# Substitutions in a minibinder against a calcineurin-like phosphoesterase

The target, a calcineurin-like phosphoesterase domain-containing protein: MNPIISGLGGLAAVGAAGAAYASLVERNLFTLRRFDVPVLPADARPLRVLQLSDLHLVPRQQRKIEWVRGLDALEPDLVVNTGDNFAAMDAAPSLVRAMEPLMERPGVFVMGSNDYYAPHFKNPAVYLTDRYAKAPAVRPMLPTDELRSAFTASGWVDLDNARTTMAVGAEGIPLDLVGVDDPHIELDDYASVSGPAPGDTALTVGVLHAPYQRVLNAMVADGAGLVIAGHTHGGQLALPVIGALVTNCDLDTSRAKGLSRWWPGAGLGEGRALPSSAAPGHAAYLHVSAGLGTSPYAPVRFACRPEATLLTLTPRV

The starting binder, a three-helix minibinder of 65 residues: PSPEYMEAKSDFVELILEHNDVDEETIRRVFESMYEFIRAGGMSEEEAVRVLRAIIRLFARILGR

Folding the sequences together gives this model.
């Protein structure tokens, strides 16, 4: 065997294994991530907040359905669904089945673009340009209202351009919960829900699908202590040292997933985003979920396992 | 296609179907694409099948086998 040909064969083998791993293995290695978020008043008992995001469910995904059902064993005090639940026109019954045990618990939700519109093919190179893709002119509509009605019938609160107070946990801790419809397709109307928290609430939690800076800044300026979002899929593709490559919004890639700090001015001012270590005292916590799924047209994950998140809200230190 | 290739493909499909939600046709196409890509890199059929067997063992280990 020619050594040059053997070397090319070795590189081809590594590339093939990597592609197969990303498409067939990692995107099905569901994981639960856990964070303590110190945002409650002194002496409050912790609150268990379970976030589900970006399920992109099709009915054949029985392993994902059963995995999500099993999250009820965590006994969350509040469930937060941050949108992009569908990946098929017929997914609503399967989505309800997946979340049914959790739907018996208090919950809130916002919609993402893939709750309204069917997925479409995107050239993967668009994700490398720092420009976010726009939807095609005509996209099939999904049965959003079938899912929305199931959520609201279970007692979950629609936070699409809405605000509510909920007593959460065994102590009935009053949370101020504010959300917007999906900023990625410009349905957000934060102005309609803006303003300081009602006087007796312990914490303002912002909820949105796509973490665009215009909404993050407005929520934090109004006193949000925690903001919960999805959308980015954690970049789906990450390099081990470099991290995520894209966010598909205007958020910096260092915040593509996980728990970070956000404040007005943290973004791409002066040519780069400021790290969470530079957070001022009024900064919020920001959690961005990498989500549980992928679209059928970009069905890969590398160095970015599909996830649900348990946020344990704890007293401030 | 050799019997060794066909056995490796069958074992790969069975492994992945057992552990994920991807449809069988997609799994088959990914295996076929891996083989063709490795062959295009210059490996013989025998060498490519041996490499595919190593990949199957690695994925089995990751998937908890």
């Amino acid at each position: 065997m020619n050594p040059i040909i053997s070397g090319l064969g070795g590189l081809a083998a590594v590339g093939a294994a990597g592609a197969a791993y990303a498409s067939l293995v990692e995107r099905n290695l569901f994981t639960l991530r856990r964070f303590d978020v110190p945002v409650l008043p002194a002496d409050a008992r912790p609150l268990r907040v379970l976030q589900l995001s970006d399920l992109h469910l099709v009915p054949r995904q029985q392993r994902k359905i059963e995995w999500v059902r099993g999250l009820d064993a965590l006994e969350p005090d509040l469930v937060v669904n941050t949108g992009d639940n569908f990946a098929a026109m017929d997914a609503a019954p399967s989505l309800v089945r997946a979340m049914e045990p959790l739907m018996e618990r208090p919950g809130v939700f916002v919609m993402g673009s893939n709750d309204y519109y069917a997925p479409h093919f995107k050239n993967p190179a668009v994700y490398l340009t720092d420009r976010y893709a726009k939807a095609p002119a005509v996209r099939p509509m999904l049965p959003t209202d079938e899912l929305r009605s199931a959520f609201t019938a279970s007692g979950w609160v629609d936070l699409d351009n809405a605000r509510t107070t909920m007593a959460v946990g065994a102590e009935g801790i009053p949370l101020d919960l504010v959300g917007v419809d999906d900023p990625h397709i410009e349905l957000d109307d934060y102005a309609s829900v803006s303003g300081p928290a009602p006087g007796d609430t312990a914490l303002t939690v912002g909820v949105l699908h796509a973490p665009y800076q215009r909404v993050l800044n407005a929520m934090v300026a109004d006193g949000a202590g925690l903001v919960i979002a999805g959308h980015t899929h954690g970049g789906q593709l990450a390099l081990p040292v470099i991290g995520a490559l894209v966010t598909n919004c205007d958020l910096d890639t260092s915040r593509a997933k996980g728990l970070s700090r956000w404040w007005p001015g943290a973004g791409l001012g002066e040519g780069r985003a400021l790290p969470s270590s530079a957070a001022p005292g009024h900064a919020a916590y920001l959690h961005v979920s990498a989500g549980l799924g992928t679209s059928p047209y970009a069905p890969v994950r590398f160095a970015c396992r599909p996830e649900a998140t348990l946020l344990t809200l704890t007293p401030r230190v | 296609p050799s019997p060794e290739y066909m056995e490796a493909k069958s074992d790969f499909v069975e492994l992945i179907l057992e552990h994920n939600d991807v449809d069988e046709e997609t799994i088959r196409r990914v295996f076929e694409s891996m083989y063709e890509f490795i062959r295009a890199g210059g490996m013989s059929e025998e060498e490519a099948v041996r490499v595919l067997r190593a990949i199957i063992r690695l994925f089995a280990r990751i998937l908890g086998r």

The site has two parts. One is the target's N-terminal helical stretch, which runs from glycines and alanines (Gly9 to Ala20) into the bulkier Tyr21, Leu24 and Val25, and then to Asn28. The other is a polar patch where the target's Arg60 and Gln61 lead from a loop into a helix at Gln62, Arg63 and Lys64. The binder lays its helices against the first part and brings the loop after helix 1 to the second.

Every structure and every effect on binding described here is predicted by calculation, not measured. Each design is made from, and compared with, the best one so far, which I call the incumbent.

## Phe59Leu + Ile62Met

Both positions are on binder helix 3. Phe59 lies across the target's Ala20, Tyr21 and Val25, and Ile62 rests against Tyr21. The pair is strongly disfavored by the calculation, and the binder can no longer be placed reliably. Both new side chains are still hydrophobic, so shape is the likelier problem, though this design cannot say at which position.

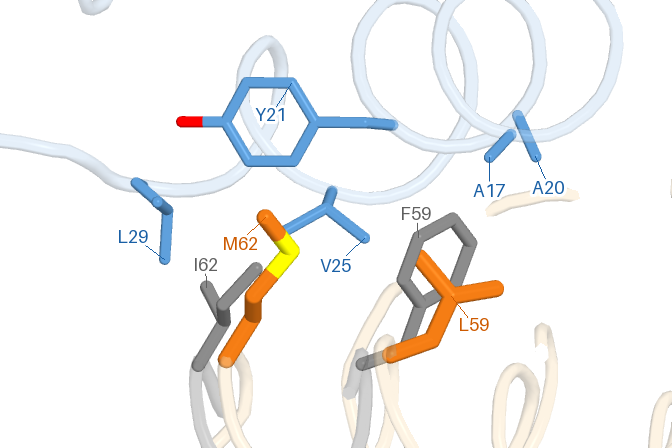
Phe59Leu + Ile62Met near the target's Ala20, Tyr21 and Val25, with old side chains in gray, new ones in orange and target residues in blue. The close-ups each come from a single predicted structure, whose polar contacts are dashed; some don't hold up in repeat predictions, and the text doesn't count them.

## Phe59Met

Here only Phe59 changes, giving up the ring that spans the target's Ala20, Tyr21 and Val25. The design ranks far lower, again without a dependable model of the complex. Losing the phenylalanine is therefore costly by itself. I infer that its broad, rigid ring covers this surface in a way that a flexible methionine, and probably the shorter leucine, cannot.

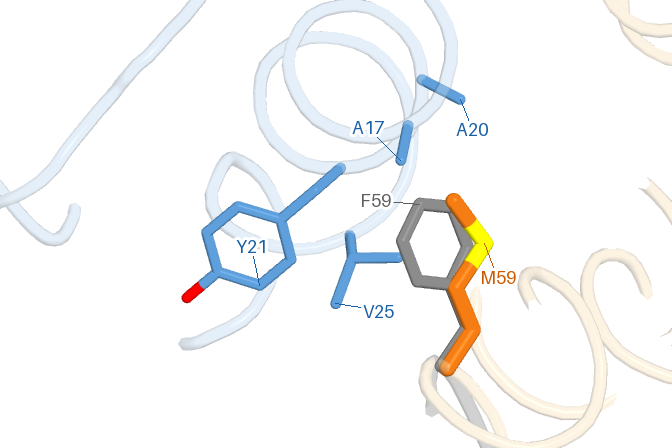
Phe59Met beside the target's Ala17, Ala20, Tyr21 and Val25.

## Ile55Leu

Ile55, a turn earlier on binder helix 3, sits against the target's Ala17. Leucine ranks lower, by a plain margin rather than a drastic one, and the binder's position becomes uncertain. The two side chains are isomers, so the difference may lie in isoleucine's branch close to the backbone, which could suit a close approach to an alanine.

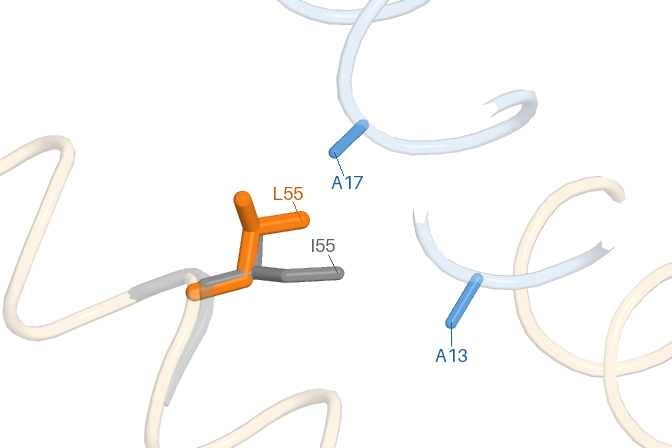
Ile55Leu with the target's Ala13 and Ala17.

## Asn20Thr + Asp21Pro

These are neighbors in the binder's loop. Asn20 hydrogen-bonds to the backbone of the target's Leu24 and touches Asn28. Asp21 uses its own backbone to bond to Arg60, lies against Gln61 and Arg63, and bonds through its side chain to the backbone of Gln62, Arg63 and Lys64.

The calculation disfavors this design heavily and gives no trustworthy arrangement of the two chains. Proline has neither a carboxylate nor a backbone NH, and it restricts the loop, which makes it a suspect. This design alone does not separate it from the threonine.

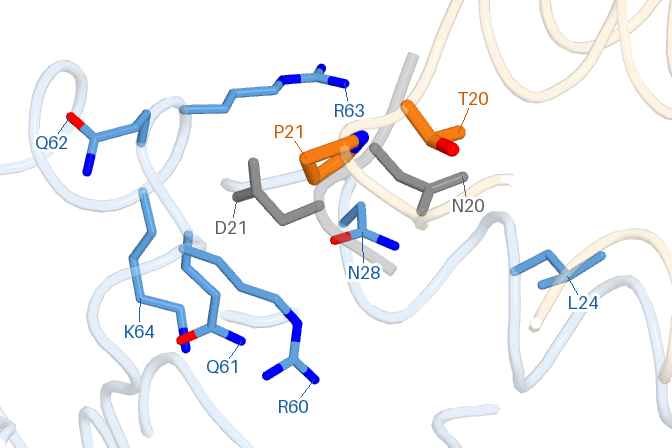
Asn20Thr + Asp21Pro among the target's Leu24, Asn28 and Arg60 to Lys64.

## Asn20Lys + Met34Phe

The binder's Asn20, with its bond to the Leu24 backbone and its contact with Asn28, becomes lysine. Met34 on helix 2, which covers the target's Ala16 and Ala20, becomes phenylalanine. The result ranks much lower, and its docking is unresolved. Lysine brings positive charge near an already basic patch, while phenylalanine puts a rigid ring where the helices come close. Either could be responsible.

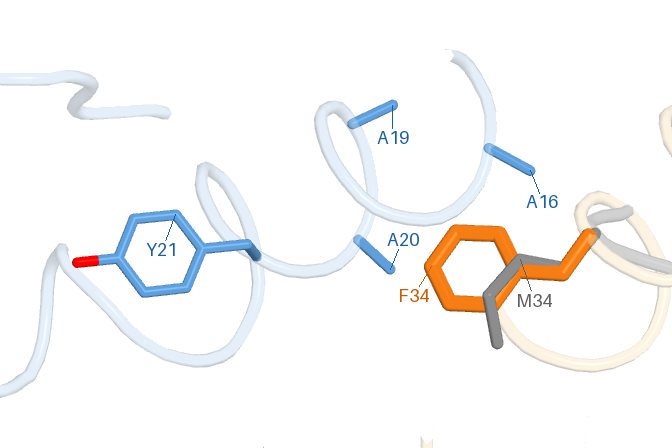
Met34Phe, with the variant laid onto the earlier design's pose, near the target's Ala16, Ala20 and Tyr21.

## Asn20Thr

Threonine alone now replaces the binder's Asn20, the residue that bonds to the target's Leu24 backbone and touches Asn28. This substitution is strongly favored by the calculation, and the design becomes the incumbent.

Thr20 keeps the contact with Asn28 and loses the bond to Leu24, while the backbone of Asp21 gains a hydrogen bond to Asn28. Perhaps the compact, branched threonine sets the loop in a better conformation for its neighbor. It also points to proline as the liability in Asn20Thr + Asp21Pro.

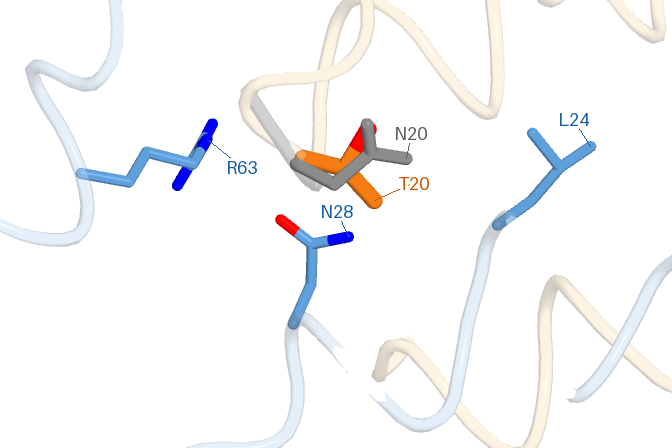
Asn20Thr with the target's Leu24, Asn28 and Arg63.

## Met34Tyr

Met34 on binder helix 2 still lies over the target's Ala16 and Ala20. With tyrosine there, the design falls far below the incumbent and has no well-defined placement. Alanines let a partner helix approach closely, and there is probably little room for a ring or much to satisfy its hydroxyl. The same crowding may have contributed in the design carrying Phe34.

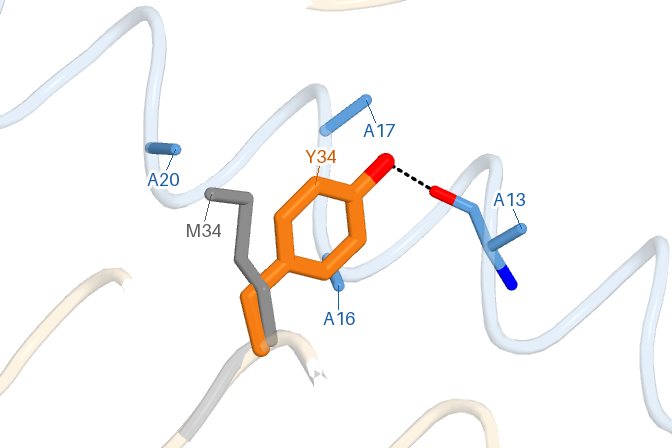
Met34Tyr facing the target's Ala13, Ala16, Ala17 and Ala20.

## Asp21Glu

The backbone of the binder's Asp21 now bonds to the target's Asn28 and Arg60, and its side chain to the backbone of Gln62, Arg63 and Lys64. Glutamate keeps the charge and adds one methylene. It is sharply disfavored, and the complex cannot be modelled with confidence.

Charge is evidently not enough. Aspartate appears to cap the start of the target helix, accepting hydrogen bonds from exposed backbone NH groups, and a longer side chain would likely overshoot them.

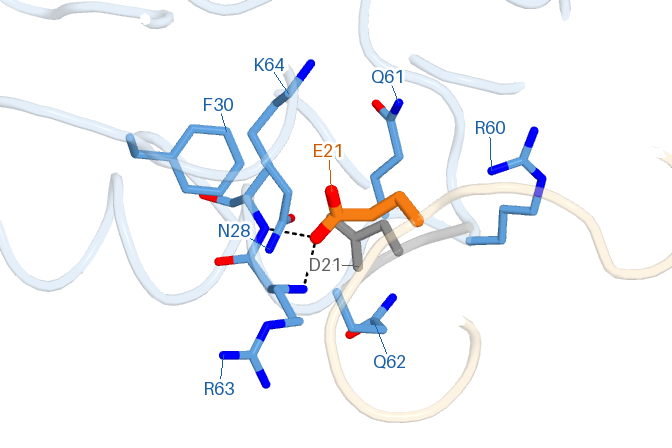
Asp21Glu with the target's Asn28 and Arg60 to Lys64.

## Asp21Glu + Gly41Ala

The same replacement of the capping Asp21 is combined with one at Gly41 on binder helix 2, which makes a backbone-to-backbone hydrogen bond with the target's Gly9. This design also ranks far lower, with no reliable binding geometry. A methyl group could crowd such a close approach, but Asp21Glu causes a large drop unaided, so we learn nothing definite about Ala41.

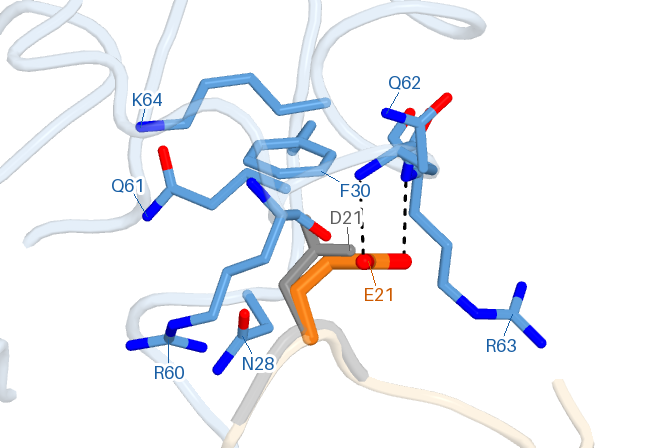
Asp21Glu, from the paired design, near the target's Asn28 and Arg60 to Lys64.

## His19Glu + Phe37Met

His19, at the end of binder helix 1, only grazes the target's Arg63. Phe37 on helix 2 covers Ala12 and Ala16. The calculation favors the pair, and both substitutions pass into the new incumbent.

Glu19 forms a salt bridge with Arg63 and also bonds to it through its backbone. Met37 keeps Ala16 but loses Ala12. Pairing an acid with the arginine is the more obvious explanation, though methionine may also adapt well to the flat surface, and neither change is tested alone.

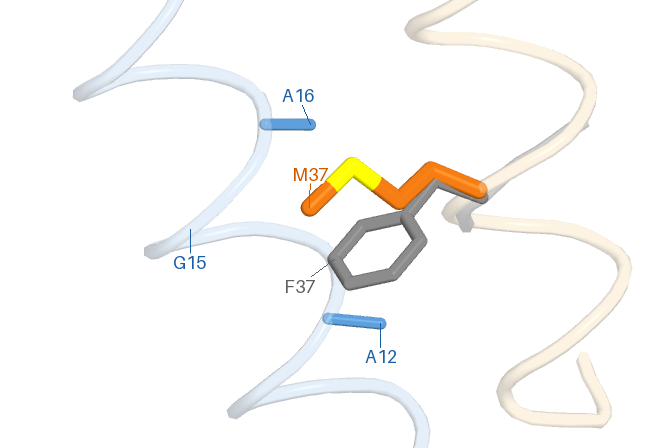
Phe37Met over the target's Ala12, Gly15 and Ala16.

## Val22Phe + Phe59Leu

Val22 in the binder's loop touches the target's Leu24, and Phe59 spans Ala20, Tyr21 and Val25. Substituting both sends the design far down the ranking and leaves its position on the target in doubt. That agrees with the earlier designs lacking Phe59. Phe22 may be too bulky for the loop, but its effect cannot be separated here.

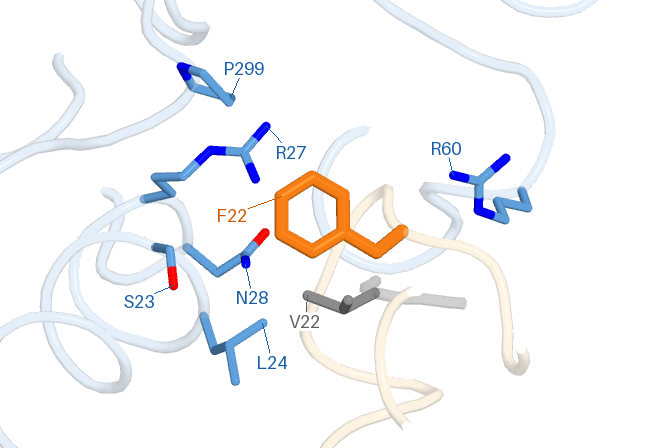
Val22Phe near the target's Ser23, Leu24, Arg27, Asn28 and Arg60.

## Asp21Trp + Met37Thr

In this incumbent, the binder's Asp21 bonds to the target's Asn28 and to the backbone of Gln62 through Lys64, while Met37 rests on Ala16. The design is disfavored by a wide margin, and no convincing complex emerges. Tryptophan cannot supply a carboxylate cap, which fits the other replacements of Asp21. Threonine is shorter than methionine and less suited to a helix, so it may add to the loss.

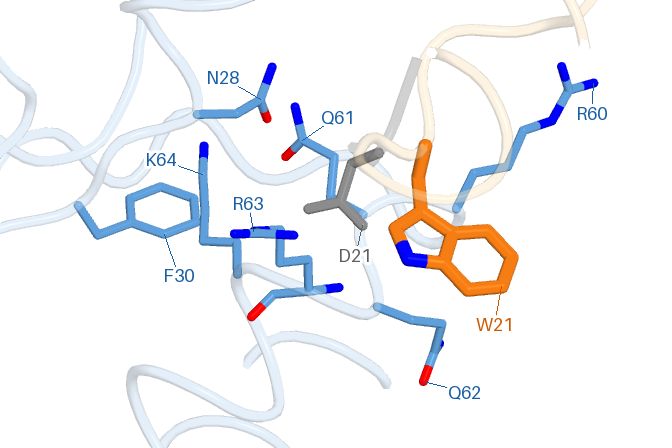
Asp21Trp with the target's Asn28, Phe30 and Arg60 to Lys64.

## Asp23Lys

Asp23, further along the binder's loop, lies against the target's Arg60. Reversing its charge ranks far lower. This time the model does show contacts: Lys23 scarcely reaches Arg60, and the binder's Ile62 picks up a contact with the target's Leu29. The likely cause is that a favorable charge near the arginine has become a repulsive one, although Asp23 was not modelled as making a salt bridge.

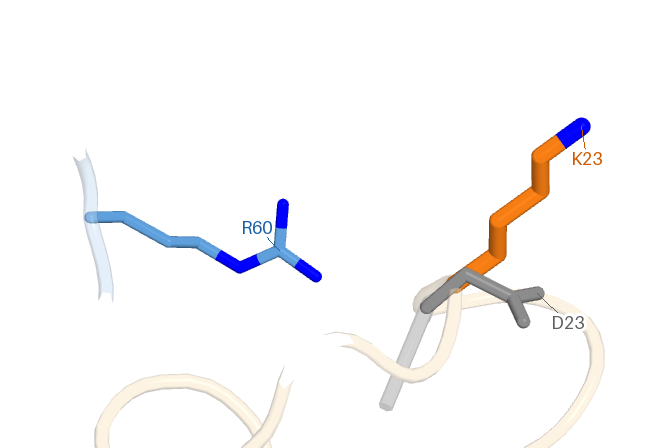
Asp23Lys and the target's Arg60, with the old binder laid onto the new pose.

## Val22Asn + Val30Asn

Two binder valines become polar. Val22 in the loop touches the target's Leu24, and Val30 on helix 2 began with contacts to both Ala20 and Leu24. The design ranks higher and takes over as incumbent, with both asparagines.

Asn22 stays against Leu24 and adds a hydrogen bond to its backbone, the kind of bond Asn20 made in the starting binder. Asn30 touches Leu24 but not Ala20. The new bond is a plausible source of the gain, but the two substitutions are not isolated, and the contacts suggest no benefit from Asn30.

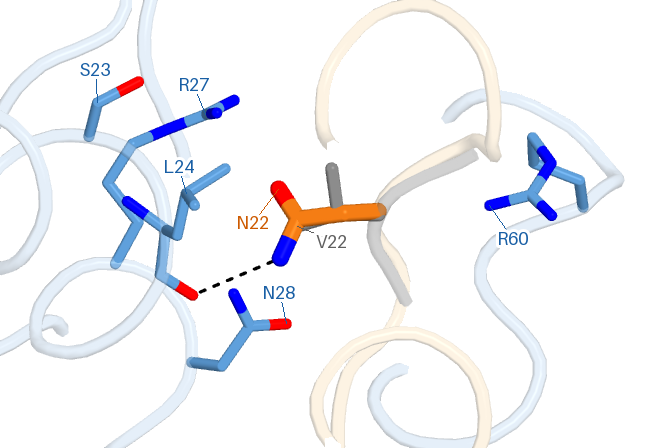
Val22Asn beside the target's Ser23, Leu24, Arg27 and Asn28.

## Met34Leu + Ile62Val

The binder's Met34 covers the target's Ala16 and Ala20, and its Ile62 rests on Tyr21. These conservative changes are disfavored by the calculation, plainly though not severely.

Leu34 still reaches both alanines, but Val62 only brushes Tyr21, Val25 and Leu29. The binder's Met37 also loses a contact with Gly15 that it has in the incumbent. The shorter valine may leave a gap, or the branched leucine may shift helix 2 a little, and the blame cannot be divided.

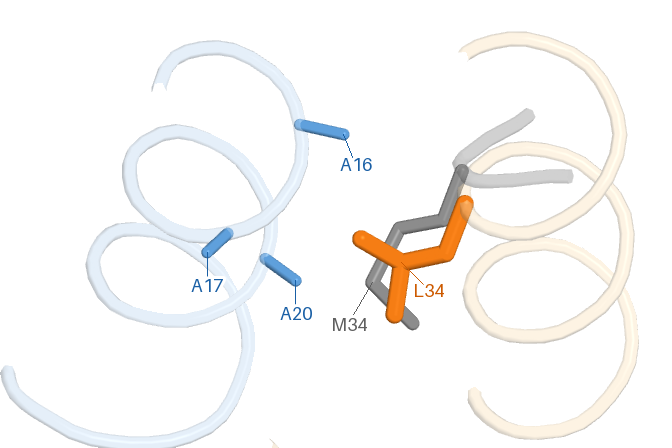
Met34Leu against the target's Ala16, Ala17 and Ala20.

## The resulting binder

The best design overall is the one that introduced Val22Asn + Val30Asn: PSPEYMEAKSDFVELILEETDNDEETIRRNFESMYEMIRAGGMSEEEAVRVLRAIIRLFARILGR

Relative to the start it carries His19Glu + Asn20Thr + Val22Asn + Val30Asn + Phe37Met. It ranks far higher than the starting binder, and its interface is predicted with confidence.

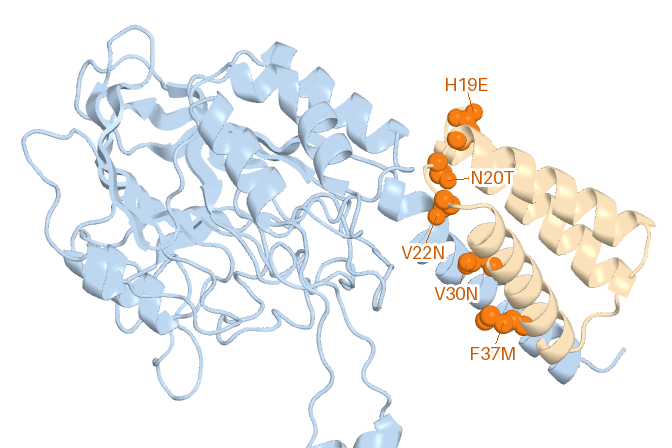
The final complex, with the target in pale blue, the binder in pale orange and side chains that differ from the start as orange spheres.

## What this target wants from a binder

At the polar patch, the predictions favor a precisely shaped, acidic loop. Binder position 21 wants aspartate, apparently to cap the target helix at Gln62 to Lys64, and every design with glutamate, proline or tryptophan there ranks far lower. Threonine at 20 is the only gain traceable to a single substitution. Asp23 should stay beside the target's Arg60, where lysine is strongly disfavored. Glu19, paired with Arg63, and Asn22, bonded to the Leu24 backbone, are supported only together with Met37 and Asn30 respectively.

Along the target's alanine-rich helix, the predictions favor hydrophobic side chains of particular shapes. The binder should keep Phe59 over Ala20, Tyr21 and Val25, Ile55 against Ala17, and Met34 over Ala16 and Ala20, where aromatic rings are best avoided. Ile62 and Gly41 are reasonable to retain, though neither is changed alone. Chemical similarity is a poor guide on this target, since even aspartate to glutamate and isoleucine to leucine are predicted to cost binding.